Side-chain changes in a nanobody designed against a HIRAN domain-containing protein

The target is a HIRAN domain-containing protein from Chromatiaceae, with the sequence: MSHPQRPAASVHEPCLDEAIIGRHLVIQRSRLAGFRHHEAPALLPALRAGSHLTLTAERDNPHDDDAVAIHWQGHMLGYLPRGENLVVARLLARQRRLSARIRRLVPDAEHNQRLQIEVLMH

The starting nanobody, numbered sequentially rather than by an antibody scheme, is: QVQLQESGGGLEQAGDSLRLSCAASGLINIFGITGWFRQAPGKEREFVAYISWITGRTYYTNSVKGRFTISRDNAKNTVYLQMNSLKPEDTAVYYCARTDYYTTDFSEEEVDYWGQGTQVTVSS

This is the structural model for those sequences.
Amino acid sequence: MSHPQRPAASVHEPCLDEAIIGRHLVIQRSRLAGFRHHEAPALLPALRAGSHLTLTAERDNPHDDDAVAIHWQGHMLGYLPRGENLVVARLLARQRRLSARIRRLVPDAEHNQRLQIEVLMH
Amino acid sequence: QVQLQESGGGLEQAGDSLRLSCAASGLINIFGITGWFRQAPGKEREFVAYISWITGRTYYTNSVKGRFTISRDNAKNTVYLQMNSLKPEDTAVYYCARTDYYTTDFSEEEVDYWGQGTQVTVSS
């Protein structure tokens, strides 16, 4: 499939995104853990597929040394599940540039099925 | 693109063992997982087992736990399925499958690459 791929700024500035084939590498897809215990239910009407998310390693988390918190515009949505957080936590500890975005949103599903995210490496 | 080549299928007696191989070539995403599905005649294709390339974590469907072992050789880009204590119900075409990303939800919808399949037949 052919896409007009590059913003004009990317053409004039060789950067890691272009060196890594001009974008991001999807490295993981996960359901969000802890959805109902944070702000995510109230924010659901504003969330969309493609919404940018941030990843924060919580190395001081008393329940999980590998905890990775997920935020949308500064609002806490939840965590990567414990069974799925190790690789992302290690990459963040090595200061690798990662981002996340909403891949699929199913508002009427069970809480742990409402939000699928994907993690991208730059 | 990734190409998957299965080998090792064949005809076996119940109780015997067989080892399947899946060699991957092309651009390999190290975060992906590789595993096996199988399809018996007249049935839907079903998950058998997978292994994570980077972590080595494995998962098995209940009907094969304790009998099948999935493993990897990263140097050869190859995944193996050791099938012990074979039963007639293990008769199927076995497909190697791979994703370009880590997931624990290894369903047909998540698979990015399929092999062509190898026949395993187990007689009573």

All structures here are predicted, and every statement about binding comes from scoring their interfaces, not from measurement.

The first variant, I54M + Y101W, is predicted to bind more weakly than the starting design, which remains the baseline. Before the change, binder I54 in CDR2 only grazes V87 on a target helix. Binder Y101 in CDR3 lies against the target strand residues V26, I27 and R29 and forms a hydrogen bond to R29. The variant cannot be placed reliably on the target, so its contacts are unknown. Tryptophan may be too bulky for this site, but its effect cannot be separated from that of the methionine.

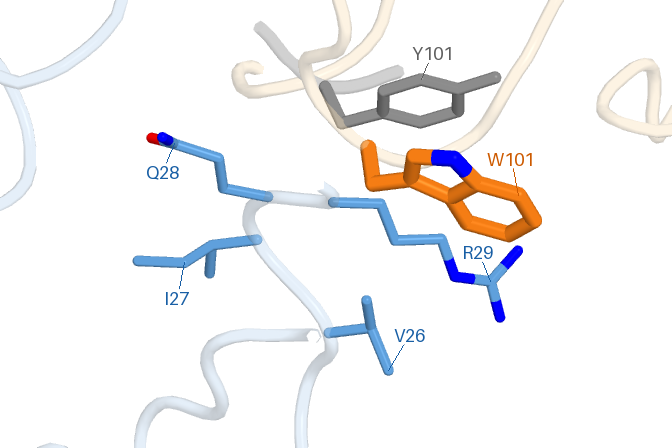
Y101W beside target V26, I27, Q28 and R29, with the old side chain in gray, the new one in orange and target residues in blue. These views use one predicted model apiece and draw its polar contacts as dashes; the text counts only contacts that most of the models share.

With Y101F + Y102P, predicted affinity falls sharply. In the baseline, binder Y102 in CDR3 pairs its backbone with that of target I27 and R29, while resting against target Q28 and E84. No dependable bound arrangement emerges for the variant. Proline lacks an amide hydrogen and restricts the backbone, so it plausibly breaks this strand-like pairing, although this variant alone cannot exclude a cost from losing the hydroxyl at binder position 101.

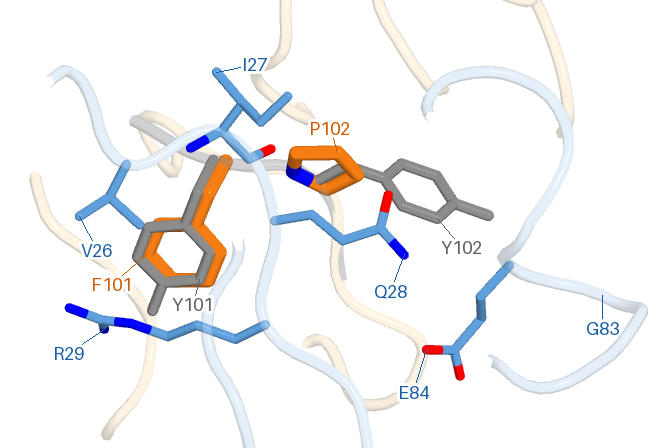
Y101F + Y102P laid onto the earlier design's pose, with target V26 to R29, G83 and E84.

The CDR1 variant N29D + F31N is inferior to the baseline by the score. Binder N29 originally touches target L25, and binder F31 sits in a hydrophobic patch formed by target L25, I27, V87, L91 and M121. The variant's position on the target is uncertain. A small, polar asparagine would cover that patch poorly, and aspartate would bring a charge next to a leucine, so either change could contribute.

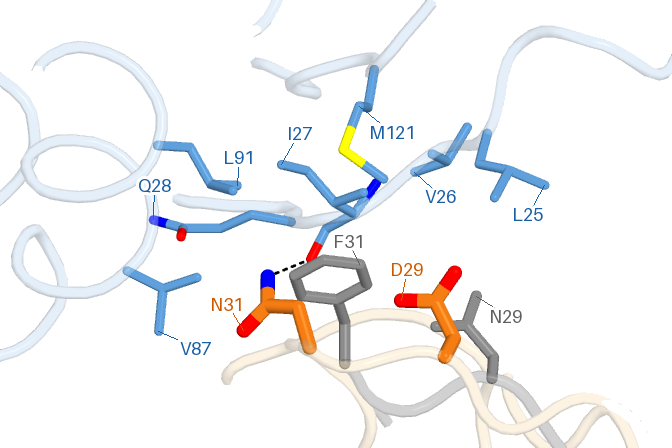
N29D + F31N with target residues including L25, I27, V87, L91 and M121.

Predicted binding is much weaker for Y102P + E110V. Here the proline at the backbone-pairing position accompanies the removal of a CDR3 glutamate that forms a salt bridge with target R29. Valine cannot make that bridge, and the modelled complex is too uncertain to show any new contacts. The proline is common to this variant and Y101F + Y102P, which adds to the suspicion against it, but the lost charge may matter as well.

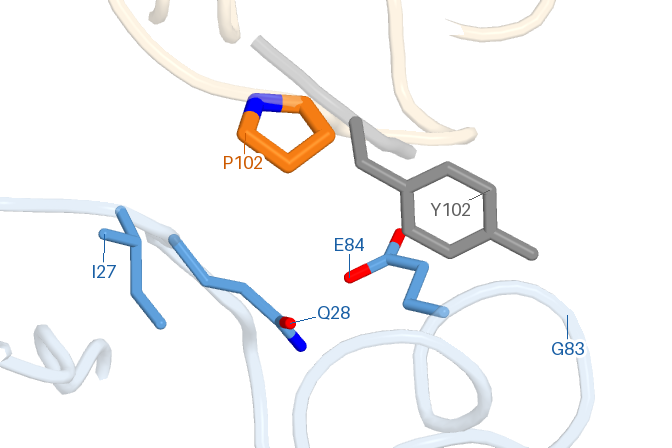
Y102P near target I27, Q28, G83 and E84.

The single change W53R, in CDR2, is predicted to be helpful and enters the baseline. Neither the tryptophan nor the arginine keeps a consistent contact with the target, so the contacts do not explain the gain.

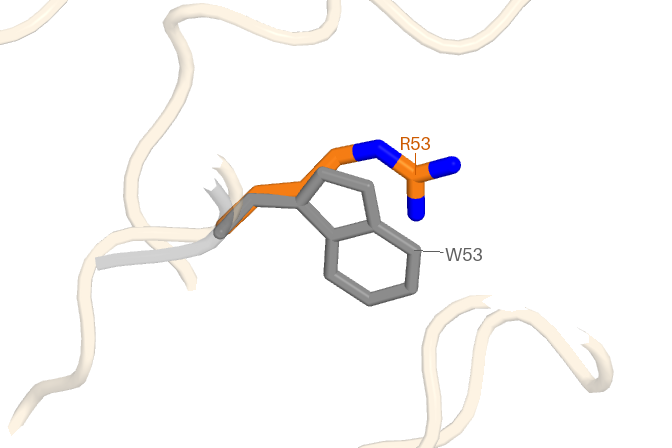
W53R, with no target residue close enough to be drawn.

On this new baseline, Y101M makes predicted affinity fall steeply. The tyrosine's contacts with target V26, I27 and R29 give way to a complex with no well-defined geometry. Methionine is hydrophobic but flexible and has no flat face, which suggests that hydrophobic character alone is not enough against this strand.

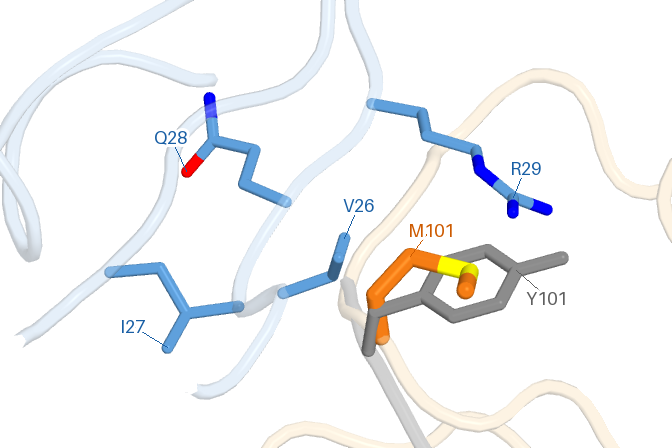
Y101M alongside target V26, I27, Q28 and R29.

The CDR3 pair Y101A + T103G is predicted to be harmful and is not kept. Binder A101 touches target Q28 and R29, but lacks the tyrosine's contacts with V26 and I27 and its hydrogen bond. Binder T103 only brushes target R29, and the glycine makes similarly faint contact with target R29, S30 and E84. The charged partners also rearrange: binder E110 exchanges its salt bridge with target R29 for a hydrogen bond to target Q116, while binder D112 takes over the bridge. These new interactions apparently fail to make up for those lost.

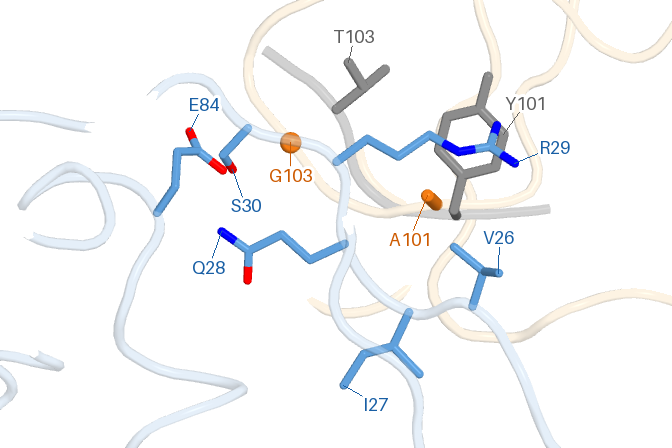
Y101A + T103G with target V26 to S30 and E84.

Y101N is far inferior to the baseline by the score. No trustworthy placement is found to compare with the tyrosine's fit along target V26, I27 and R29. Asparagine can form hydrogen bonds, but it is short and offers little nonpolar surface, so a polar group seems a poor substitute for the ring.

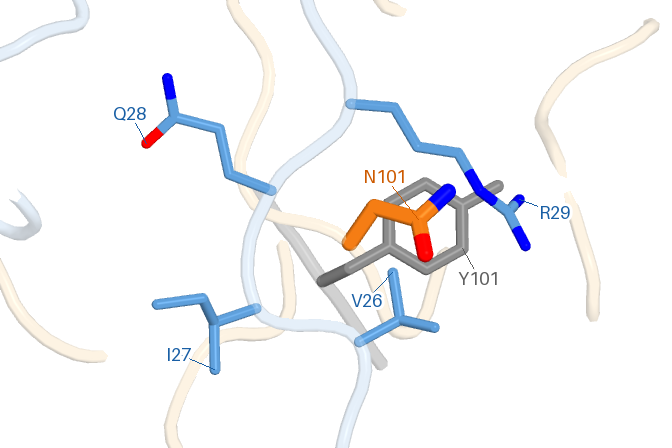
Y101N next to target V26, I27, Q28 and R29.

When Y101F is made alone, predicted affinity rises, and the change joins W53R in the baseline. Phenylalanine retains the contacts with target V26, I27 and R29 and adds Q28, while giving up the hydrogen bond to R29. Elsewhere, binder E110 gains a hydrogen bond to target Q116, and binder N29 loosens its contact with target L25. The likely reading is that the six-membered ring is what suits this site and that the hydroxyl is dispensable. This also points to proline as the damaging part of Y101F + Y102P, though that variant did not carry W53R.

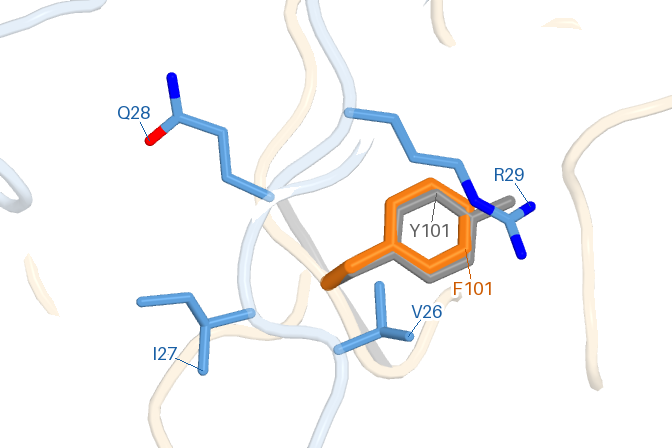
Y101F alongside target V26, I27, Q28 and R29.

The variant I33V + R57T is predicted to bind more tightly, and both changes are carried forward. Binder position 33, in CDR1, has no persistent target contact as either isoleucine or valine. In CDR2, binder R57 donates a hydrogen bond to the backbone of target G83, whereas the shorter threonine has no regular partner. That bond is evidently not essential, but the contacts reveal neither why the pair helps nor which change is responsible.

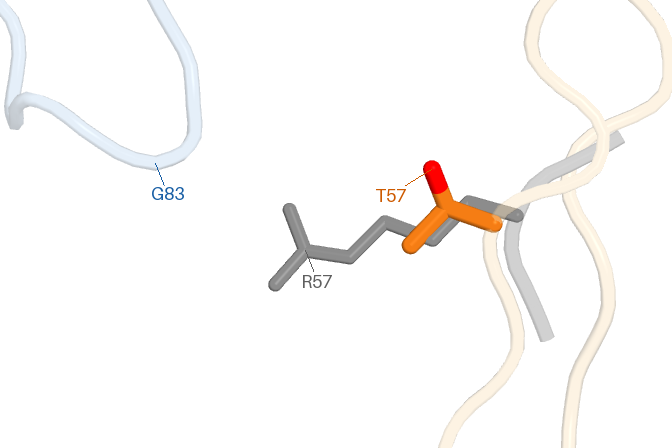
R57T shown with target G83.

N29S leaves predicted binding about the same, and the baseline keeps its asparagine. By this stage binder N29 only skims target L25, and serine makes no lasting contact. The position appears to lie at the margin of the interface, where exchanging small polar residues matters little. This hints that F31N was the costlier part of N29D + F31N, although serine does not test the effect of a negative charge.

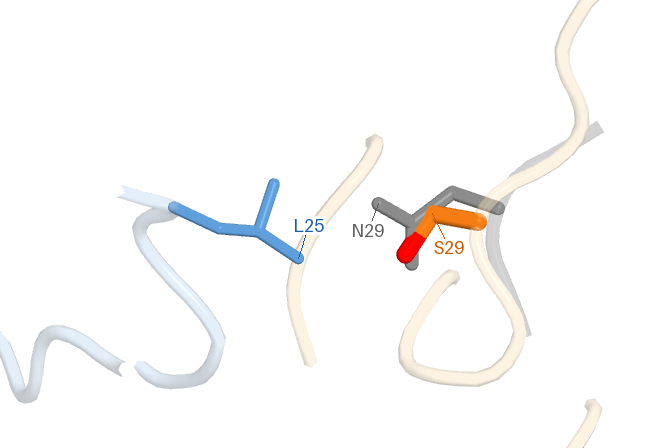
N29S shown with target L25.

F101I is predicted to be very harmful. The baseline ring lies along target V26, I27, Q28 and R29, whereas the isoleucine variant has no reliably modelled binding position. Isoleucine branches close to the backbone and probably cannot spread over the strand as a planar ring does. As with methionine, the result suggests that shape matters here in addition to hydrophobicity.

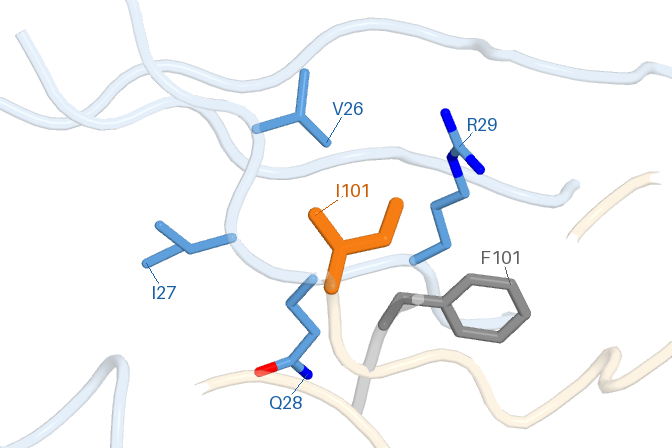
F101I beside target V26, I27, Q28 and R29.

With E110L, predicted binding becomes much weaker. In the current baseline, binder E110 forms salt bridges with target R29 and R103 and a hydrogen bond to target Q116. Leucine keeps only a glancing contact with Q116, and a new contact between binder Y102 and target V87 does not offset the loss. Because leucine is roughly the size of glutamate and is the only change, the result argues that the carboxylate is what suits this arginine-rich surface.

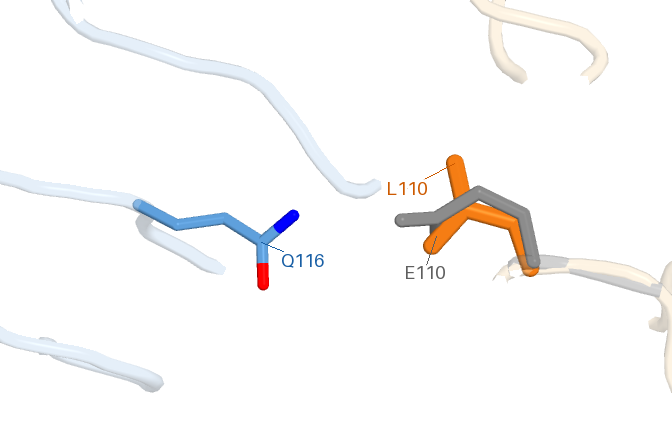
E110L with target Q116, the old binder laid onto the new pose.

Predicted affinity falls with T55F, in CDR2. Binder T55 hardly reaches target V87, while phenylalanine settles against both L86 and V87 of the target. At the same time, binder F101 loses its contact with target Q28. The added bulk may disturb the seating of CDR3, though the contacts do not establish this. Extra hydrophobic contact at one site does not necessarily improve the interface as a whole.

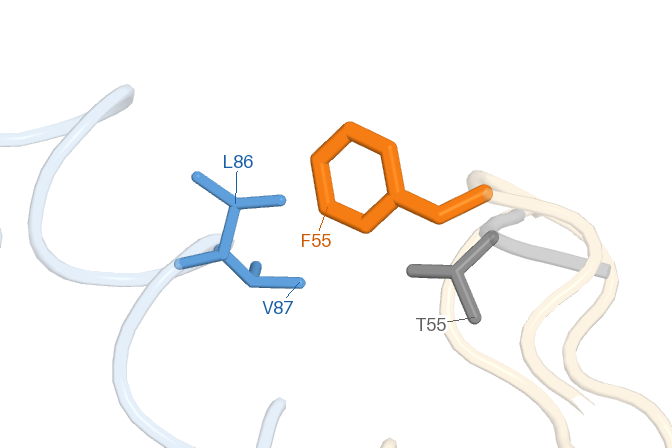
T55F next to target L86 and V87.

The variant T103R + E110G is predicted to bind far more weakly. In the baseline, binder T103 now forms a hydrogen bond to the backbone of target R29, and binder E110 engages target R29, R103 and Q116. How the variant would sit is unresolved. Removing an acid and adding an arginine both make CDR3 more positive opposite a positively charged surface, which is probably unfavorable. Given E110L, the loss of glutamate could be sufficient, so the separate effect of T103R remains unknown.

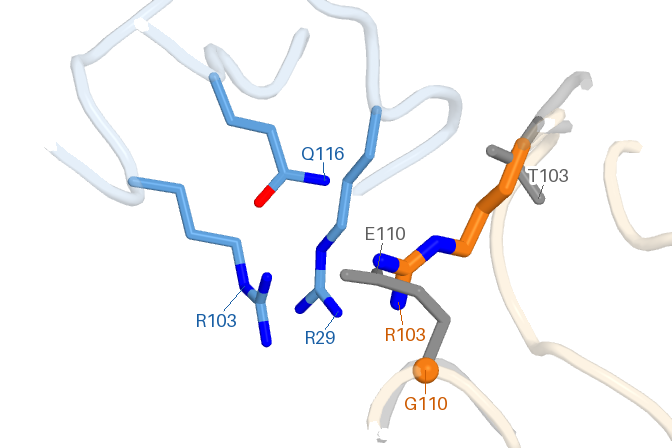
T103R + E110G laid onto the earlier design's pose, with target R29, R103 and Q116.

Y102F + V111I is superior by the score and becomes the baseline. Binder F102 preserves the backbone hydrogen bonds with target I27 and R29 and still rests against target Q28 and E84. Binder position 111, also in CDR3, makes no sustained target contact before or after. Unlike proline, phenylalanine leaves the backbone free to pair, which would explain why it is tolerated. The gain itself is not evident from the contacts and cannot be assigned to either change.

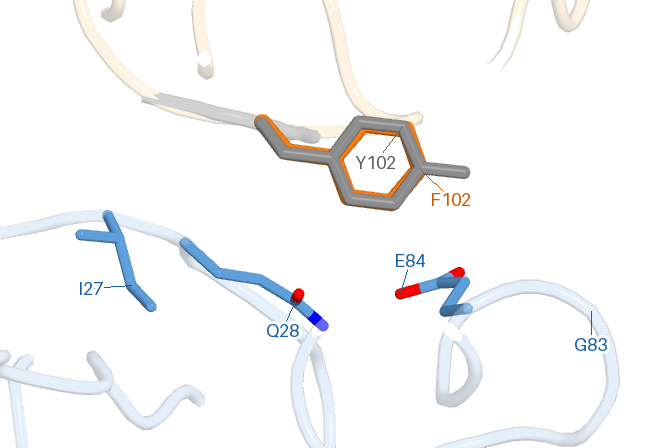
Y102F near target I27, Q28, G83 and E84.

For F101S, predicted affinity falls by a wide margin, and the change is discarded. The ring's contacts with target V26, I27 and R29 are replaced by serine contacts with I27 and Q28, and the nanobody shifts on the target. Binder N29 gains a hydrogen bond to the backbone of target V26, and binder D112 replaces E110 in the salt bridge with target R29. The same exchange of acids occurs with Y101A + T103G, suggesting that the ring helps hold CDR3 where E110 can reach that arginine.

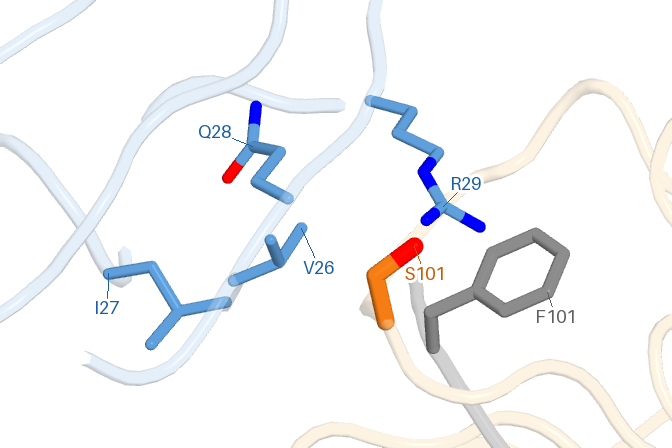
F101S alongside target V26, I27, Q28 and R29.

The best design overall carries I33V + W53R + R57T + Y101F + Y102F + V111I. It is predicted to bind far more tightly than the starting nanobody, and its interface is modelled with confidence.

Its sequence is: QVQLQESGGGLEQAGDSLRLSCAASGLINIFGVTGWFRQAPGKEREFVAYISRITGTTYYTNSVKGRFTISRDNAKNTVYLQMNSLKPEDTAVYYCARTDFFTTDFSEEEIDYWGQGTQVTVSS

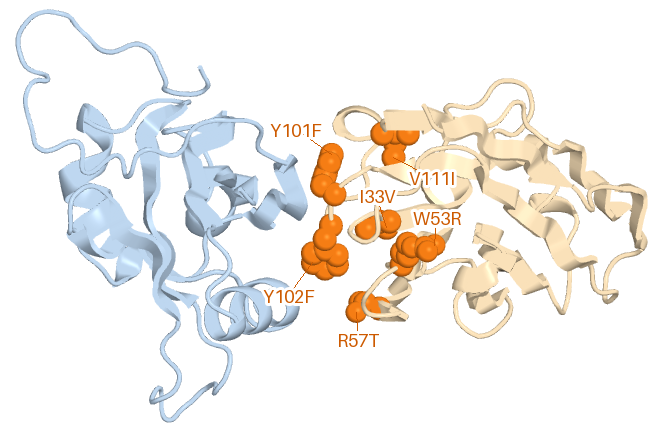
The whole final complex, with the target in pale blue, the binder in pale orange and the side chains that differ from the start as orange spheres.

Against this target, the predictions favor a CDR3 that runs along the target strand from V26 to R29, with aromatic residues at binder positions 101 and 102. Phenylalanine is the best residue tried at 101, followed by tyrosine. Position 102 accepts either ring and appears to need a backbone that can pair with target I27 and R29. Beside this pairing, binder F31 covers the hydrophobic patch of target L25, I27, V87, L91 and M121, where a large nonpolar side chain seems appropriate.

Around these rings, the predictions favor acidic side chains opposite the target's arginines. The clearest case is binder E110, which bridges to target R29, R103 and R104 in the final model. Binder D105 pairs with target R31, binder E109 pairs with target R104, and binder T104 forms a hydrogen bond to target E84, although no variant tests these positions. The changes at binder positions 33, 53, 57 and 111 are worth retaining despite their lack of stable contacts, but only W53R is shown to help the score on its own.

The predictions disfavor small, polar or aliphatic replacements for the ring at binder position 101, loss of the acid at 110 and a bulky ring at 55. Proline at 102, tryptophan at 101 and asparagine at 31 also seem best avoided, with the caution that each appears only alongside another change.